Target, an N-acetyltransferase from Companilactobacillus: MELNHEDGRFYLEDNGKTIGELTYSKVEDNVISLDYTYVDEAYRGQGLAGRLFNAVVDFSDLKGLKIVPVCEYAKAAFENRPEIRFLLTENYQKLLKGEK

Starting design, a 94-residue minibinder: SALERRALELFEEMEITDEKIRKEVIRLLREIVEAGSEGEADRILDQLLEVFEGRIVVVSRIVREILKAMGREEVLAHAMEYWMRQAHKNYANQ

The two are predicted to dock like this:
Amino acid sequence: MELNHEDGRFYLEDNGKTIGELTYSKVEDNVISLDYTYVDEAYRGQGLAGRLFNAVVDFSDLKGLKIVPVCEYAKAAFENRPEIRFLLTENYQKLLKGEK
Amino acid sequence: SALERRALELFEEMEITDEKIRKEVIRLLREIVEAGSEGEADRILDQLLEVFEGRIVVVSRIVREILKAMGREEVLAHAMEYWMRQAHKNYANQ
């Protein structure tokens, strides 16, 4: 099972078939939104959405990008993992802390 | 020391609590601050990555913050290139 990257998308292939993906969009010069996370129902329960998420997190950190989580998977991931919250935009970090 | 104090602050923020891991990371951080060549820096970065079981984002944040605090900008630039090479090994570009 192979993890691949193209502009706007990380995806997983099994025997040439795309079985999962995470898509992102450029919102500003240094900001991406994490828009959509999907794993084929037959492949769920194997941590594959987590693999896609970890890839985009590594990518964002290395490129100096901040993140706005839009899809529910990404929102929950940042809520559960304080060690990566520094990648969120400042406005989003304030929302998590209850600041306005 | 300033290095140790900064490292402990990061460990608290990142919820890294294992004392053996903390001591080993501080030792390796002291070594990379003093690294005299890219080859030496690469070997130290390899060991740091192994401590965190390949979790690039965790290691790169720690190393980045320490090298900035200690004023080692040239080593920092090299470490960022190292992390890019490691991340590309983890997935294929299309």
């Amino acid at each position: 099972m192979e993890l691949n990257h193209e502009d706007g998308r990380f995806y997983l292939e099994d025997n040439g078939k795309t079985i999962g993906e995470l898509t992102y969009s450029k919102v500003e010069d240094n900001v991406i939104s994490l828009d959509y996370t999907y794993v084929d129902e037959a492949y769920r329960g194997q941590g594959l959405a987590g693999r896609l998420f970890n890839a985009v997190v590594d990518f964002s950190d290395l490129k100096g990008l901040k993140i706005v989580p839009v899809c529910e998977y990404a929102k929950a991931a940042f809520e559960n993992r304080p060690e990566i919250r520094f990648l969120l935009t400042e406005n989003y970090q304030k929302l998590l802390k209850g600041e306005k | 020391s300033a290095l140790e104090r900064r490292a402990l602050e990061l460990f608290e923020e990142m919820e890294i609590t294992d004392e053996k891991i903390r001591k080993e990371v501080i030792r390796l951080l002291r070594e990379i601050v003093e690294a005299g060549s890219e080859g030496e820096a690469d070997r130290i970065l390899d060991q740091l990555l192994e401590v965190f079981e390949g979790r690039i984002v965790v290691v790169s944040r720690i190393v980045r913050e320490i090298l900035k605090a200690m004023g080692r900008e040239e080593v920092l630039a090299h470490a960022m290139e190292y992390w890019m090479r490691q991340a590309h090994k983890n997935y294929a570009n299309q």

The site is a mostly helical face of the target, bordered by strands. Binder helix 4 lies against target V57, D61, F86 and L87. Binder helix 5 reaches target L62 and the strand residues L3, H5 and F10, while the end of binder helix 1 and the following loop meet target P82 and E83. All structures and binding outcomes here are computed, not measured.

Each round makes a mutation in the parent, the best design so far. Mutations are always in the binder.

Round 1. I56, in helix 4, only grazes target D58. Is the I56->A variant worse at binding than the parent?

Prediction: No, they're comparable, and the parent stays. The variant cannot be placed reliably on the target, so its contacts are unknown. The tie suggests that the isoleucine contributes little at this stage.

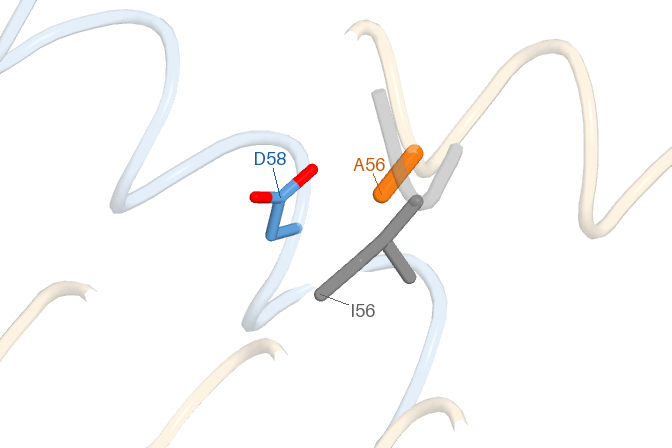
I56->A beside target D58, with the old side chain in gray, the new one in orange and the target residue in blue. Dashes in these pictures mark polar contacts in a single prediction; only those that persist from model to model count as bonds in the text.

Round 2. R64, in helix 4, forms a salt bridge with target D61. Does the R64->L variant lose affinity for the target?

Prediction: Yes, affinity is expected to fall. No dependable structure of the complex emerges, but leucine has no charge to pair with an aspartate, so the missing salt bridge is the likely cost.

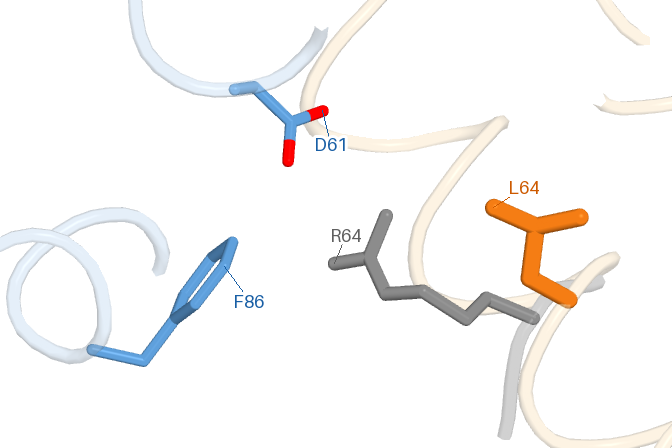
R64->L with target D61 and F86.

Round 3. A87, in helix 5, makes only faint contact with target L62. Can I order A87->F without worrying about losing binding?

Prediction: Yes, predicted binding improves greatly, and this variant becomes the parent. F87 packs against target F10, D58, F59 and L62, probably filling a largely hydrophobic pocket that a methyl group leaves empty. Nearby contacts shift too. Binder Y91 leaves target F10 to rest against and hydrogen-bond with target D58, and binder V57 gains a backbone hydrogen bond to the same aspartate.

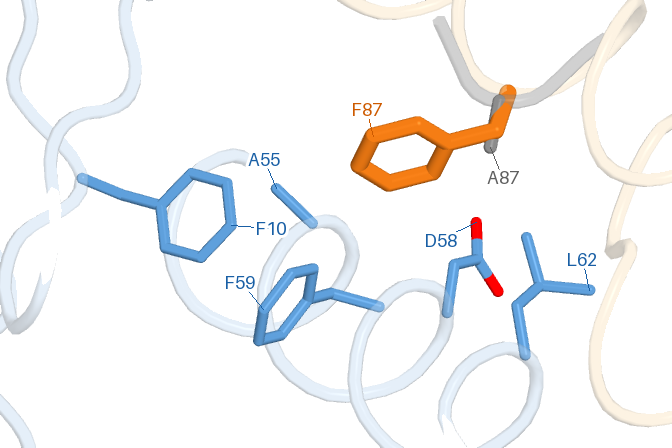
A87->F among target F10, A55, D58, F59 and L62.

Round 4. F87 now sits among target F10, D58, F59 and L62. Does F87->L weaken binding?

Prediction: Yes, it does, by a large computed margin. The variant's position on the target is too uncertain to read contacts from. Leucine is hydrophobic but smaller and not flat, which suggests that greasiness alone does not satisfy this pocket.

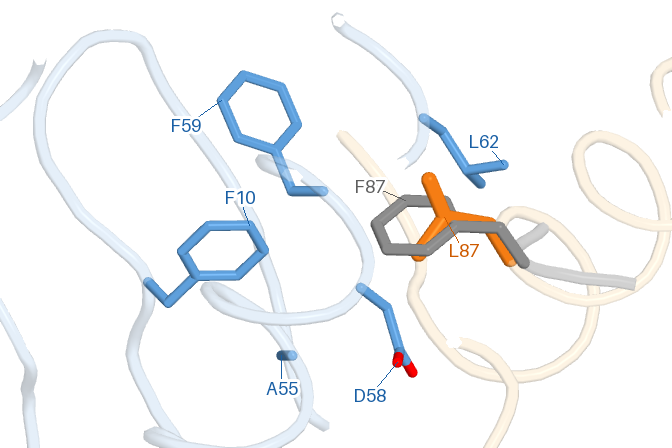
F87->L with target F10, A55, D58, F59 and L62.

Round 5. Q94, the binder's C-terminal residue, brushes target E2. Is the Q94->D variant worse at binding than the parent?

Prediction: No, the two are modelled as comparable, and Q94 stays. Aspartate has the same marginal contact with target E2. A chain end at the rim probably has enough freedom to keep two negative charges apart.

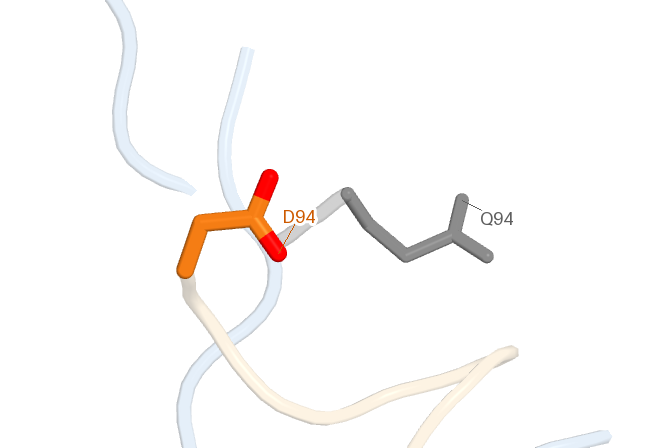
Q94->D, with the old binder laid onto the new pose and no target residue near enough to draw.

Round 6. E13, in helix 1, lies just within reach of target P82 and F86. Does the E13->Y variant lose affinity for the target?

Prediction: Yes, computed affinity drops. The tyrosine does settle against target F86, so the contacts do not explain the loss. An added aromatic contact is no guarantee of a better design.

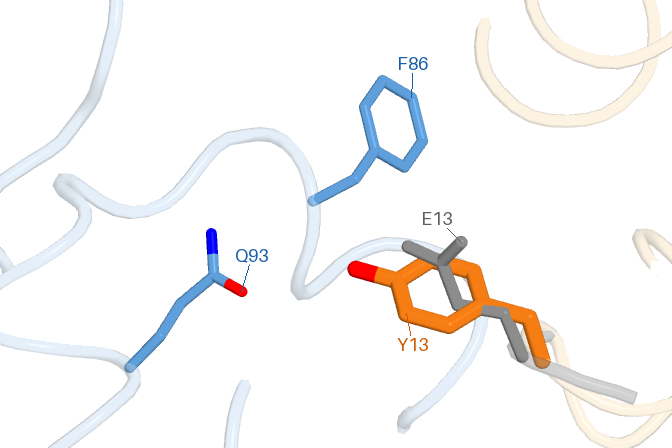
E13->Y with target F86 and Q93.

Round 7. Back in helix 5, F87 occupies the pocket formed by target F10, D58, F59 and L62. Can I order F87->I without worrying about losing binding?

Prediction: No, binding is expected to drop sharply. There is no trustworthy arrangement of the two chains to inspect. Isoleucine branches close to the backbone and probably cannot reach as far into the pocket as the ring does.

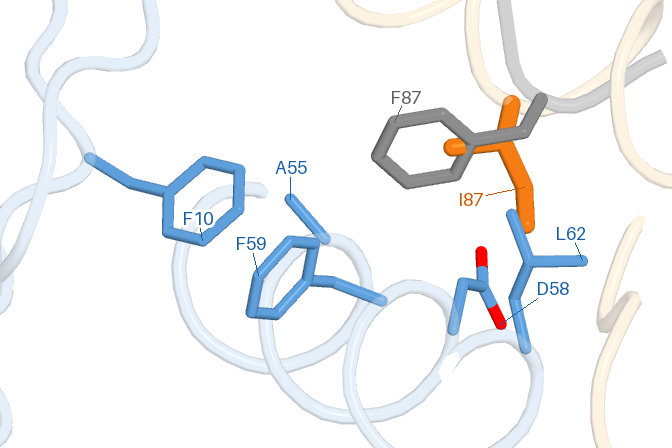
F87->I with target F10, A55, D58, F59 and L62.

Round 8. R61, in helix 4, lies against target F86. Does R61->V weaken binding?

Prediction: Yes, modelled binding is far weaker. Valine still touches target F86, but target D58 loses both its packing with binder I56 and its backbone hydrogen bond with binder V57. A short, branched side chain that is less at home in a helix may change how helix 4 is seated.

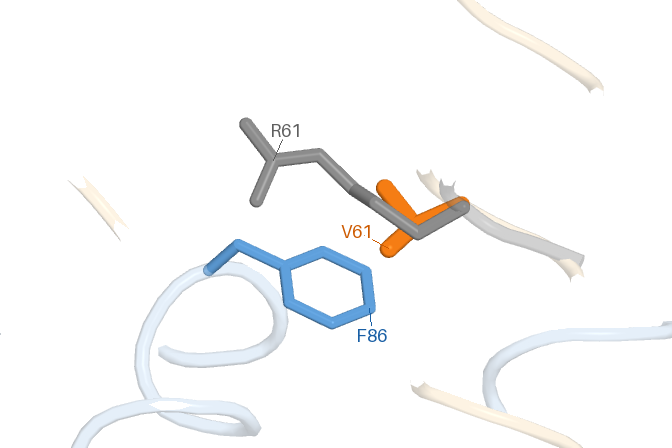
R61->V next to target F86.

Round 9. Y91, in helix 5, contacts target L3, A55 and D58 and hydrogen-bonds to that aspartate. Is the Y91->W variant worse at binding than the parent?

Prediction: Yes, it is predicted to be worse. Tryptophan keeps target L3 and A55 but gives up both interactions with D58. Tyrosine seems to suit this mixed surface by offering a ring to the nonpolar residues and a hydroxyl to the carboxylate.

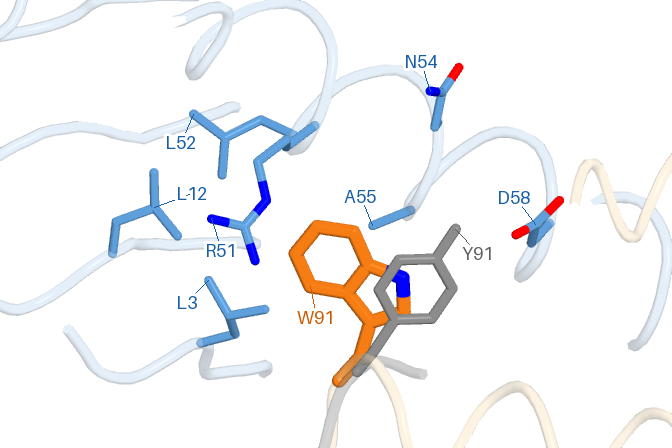
Y91->W among target residues including L3, N54, A55 and D58.

Round 10. The parent still has R61 resting on target F86. Does the R61->H variant lose affinity for the target?

Prediction: No, it gains a great deal of predicted affinity and becomes the parent. Histidine meets the same target residue, so the contacts alone do not account for the gain. Its compact, polar ring may fit against target F86 better than a long, flexible arginine.

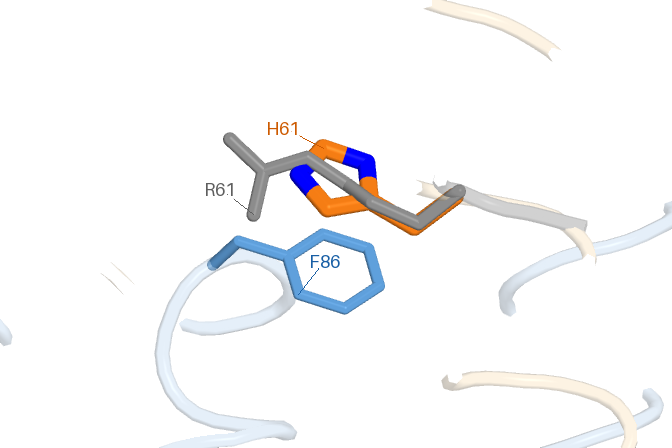
R61->H next to target F86.

Round 11. E15, in the loop after helix 1, packs against target P82. Can I order E15->M without worrying about losing binding?

Prediction: No, binding is expected to decline. Methionine keeps the contact with target P82, so lost packing is not the evident cause. Target R85 is nearby, and the glutamate's negative charge may be what matters.

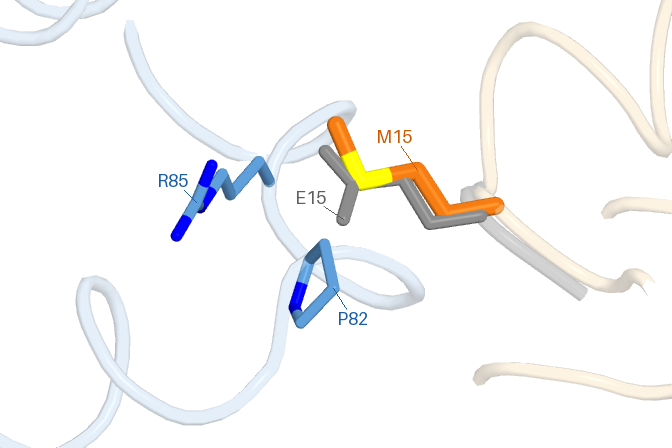
E15->M with target P82 and R85.

Round 12. H61 is now helix 4's contact with target F86. Does H61->K weaken binding?

Prediction: Yes, computed binding weakens. Lysine also reaches target F86, but binder Y91 loses a hydrogen bond to the backbone of target N54. A flexible, charged chain may brace the interface less well than a ring, with effects that extend to helix 5.

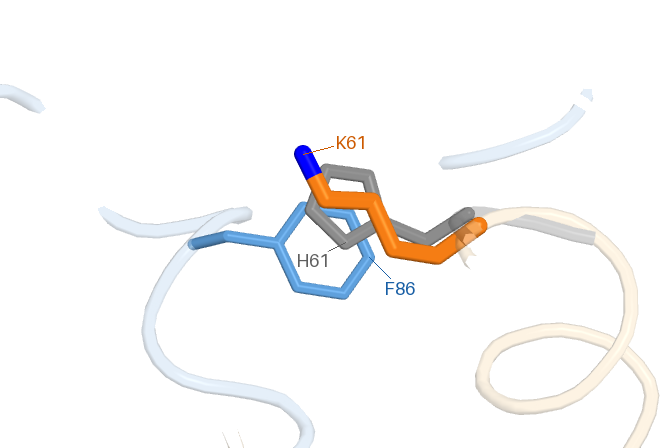
H61->K beside target F86.

Round 13. E13, in helix 1, has only glancing contact with target P82 and F86. Is the E13->D variant worse at binding than the parent?

Prediction: No, their predicted binding is similar, and E13 stays. The shorter aspartate just skims target P82. Keeping a modest, acidic side chain at this peripheral spot apparently disturbs little, in contrast to tyrosine.

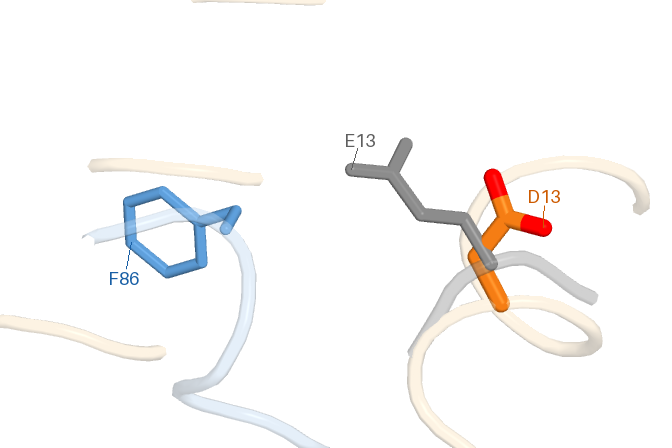
E13->D near target F86.

Round 14. The imidazole ring of H61 leans on target F86. Does the H61->F variant lose affinity for the target?

Prediction: Yes, modelled affinity is lost. Phenylalanine keeps the contact with target F86, leaving no obvious structural cause. Being aromatic is apparently not enough, and histidine's smaller size or polar nitrogens may count as well.

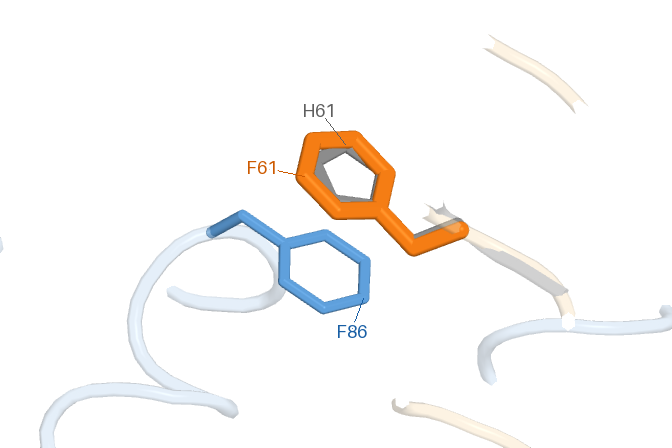
H61->F beside target F86.

Round 15. H61 remains in the parent, against target F86. Can I order H61->L without worrying about losing binding?

Prediction: No, expected binding falls steeply. Leucine touches target F86 and binder Y91 gains a hydrogen bond to the backbone of target A55, but binder W83 comes away from target L62. As with valine, an aliphatic side chain here seems to preserve the local contact while unsettling others.

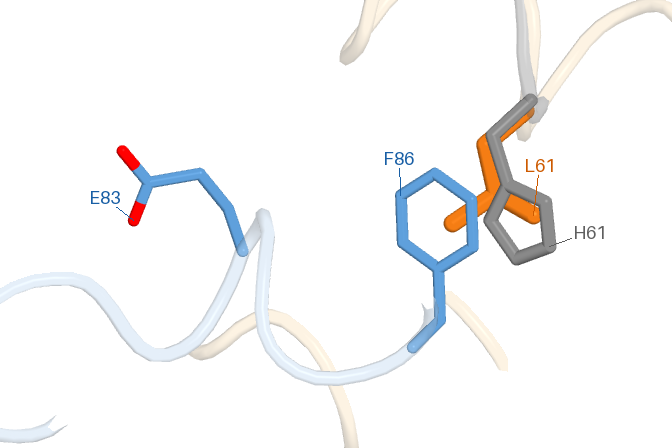
H61->L with target E83 and F86.

Round 16. The ring of F87, in helix 5, contacts target F10, D58, F59 and L62. Does F87->V weaken binding?

Prediction: Yes, predicted binding is much weaker. Valine retains target D58 and L62 but misses the aromatic residues F10 and F59. Binder I56 loses its packing with target D58, binder V57 its backbone hydrogen bond to that residue, and binder W83 its contact with target L62. A new hydrogen bond from binder Y91 to the backbone of target A55 does not compensate. Together with leucine and isoleucine, this suggests that the pocket needs the reach and shape of a ring.

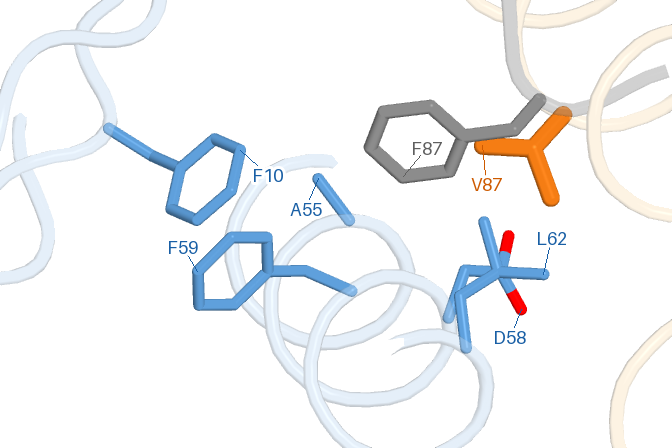
F87->V with target F10, A55, D58, F59 and L62.

Round 17. A92, near the end of helix 5, has backbone hydrogen bonds with target L3 and H5 in the starting design, but no consistent target contact in the current parent. Is the A92->F variant worse at binding than the parent?

Prediction: No, it is computed to bind better and becomes the parent. F92 lies across target L3, N4 and H5, and binder V57 picks up a contact with target I84. The large ring probably covers strand surface that alanine cannot.

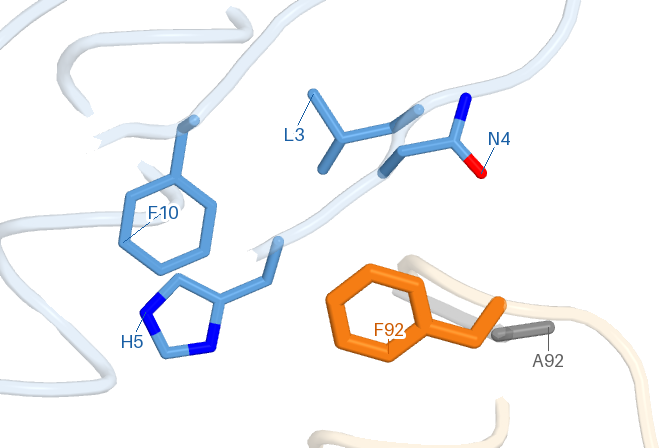
A92->F with target L3, N4, H5 and F10.

Round 18. Binder V57, in helix 4, contacts the target's own V57 along with its D61, I84, F86 and L87, and has a backbone hydrogen bond to target D58. Does the V57->A variant lose affinity for the target?

Prediction: No, it gains modelled affinity and becomes the parent. Alanine packs against target V57, D58 and D61 and keeps the hydrogen bond, while letting go of I84, F86 and L87. Binder N90 gains a backbone hydrogen bond to target R51, and binder R55 comes close to the like-charged target R81. The smaller side chain may let the binder sit more snugly, outweighing the lost contacts and any repulsion.

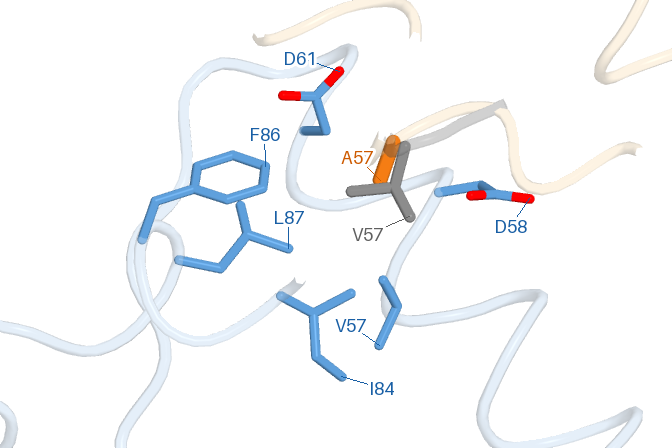
Binder V57->A among target V57, D58, D61, I84, F86 and L87.

Round 19. Binder A57 nestles against target V57, D58 and D61, with its backbone hydrogen bond to D58. Can I order A57->K without worrying about losing binding?

Prediction: No, a large drop in binding is expected, and A57 stays. Lysine contacts target V57 and I84, keeps the hydrogen bond and forms a salt bridge with target D58. However, it also brings its positive charge near target R81, while binder I56 parts from target D58 and binder W83 from target L62. Crowding and repulsion probably cost more than the salt bridge returns.

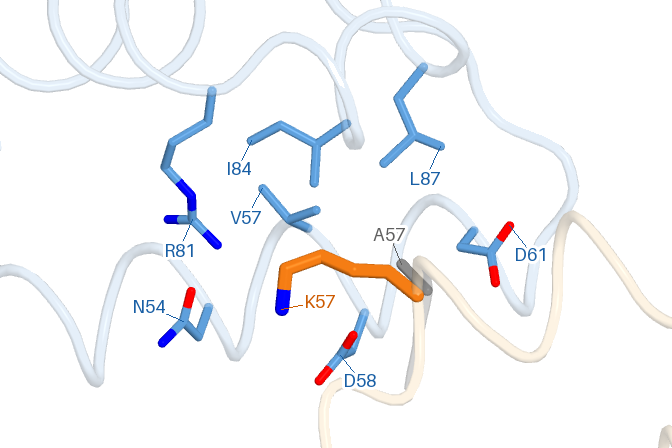
Binder A57->K among target residues including V57, D58, D61, R81 and I84.

The best design overall is the round 18 variant, V57->A/R61->H/A87->F/A92->F, which is predicted to bind far better than the start and has a confidently modelled interface.

Its sequence: SALERRALELFEEMEITDEKIRKEVIRLLREIVEAGSEGEADRILDQLLEVFEGRIAVVSHIVREILKAMGREEVLAHAMEYWMRQFHKNYFNQ

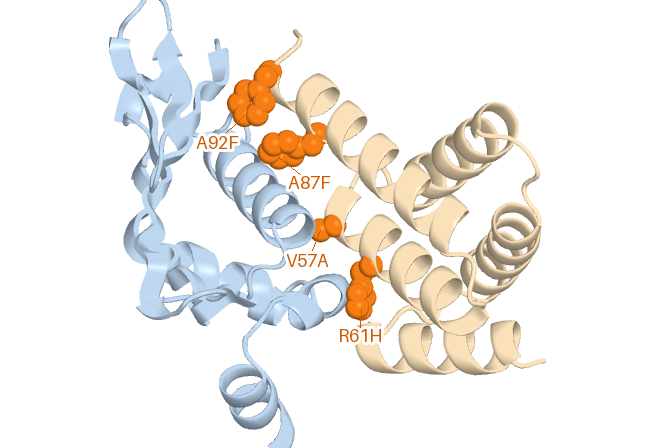
The whole final complex, with the target in pale blue, the binder in pale orange and the side chains of V57->A/R61->H/A87->F/A92->F as orange spheres.

Against this target, the predictions favor a binder with aromatic side chains along helix 5. Phenylalanine at binder position 87 fills the pocket of target F10, D58, F59 and L62, where alanine, valine, leucine and isoleucine all fare far worse. Tyrosine at 91 combines packing with a hydrogen bond to target D58 that tryptophan does not make. Phenylalanine at 92 covers the target strand from L3 to H5, and binder W83 and M84 add packing around target L62.

On helix 4, the predictions favor fit over bulk. Binder position 57 does best with a small alanine, and lysine there is to be avoided despite its salt bridge. Position 61 prefers histidine against target F86: arginine, lysine and phenylalanine all rank lower, and valine and leucine bring large predicted losses. Target D61 is served by polar partners, with a hydrogen bond from binder S60 and a salt bridge from binder R64, for which leucine is a poorer substitute.

At the rim, the predictions favor keeping acidic residues at binder positions 13 and 15, the latter pairing with target R85 in the final complex. Conservative or peripheral mutations such as E13->D and Q94->D make little computed difference, whereas the more hydrophobic E13->Y and E15->M are best avoided.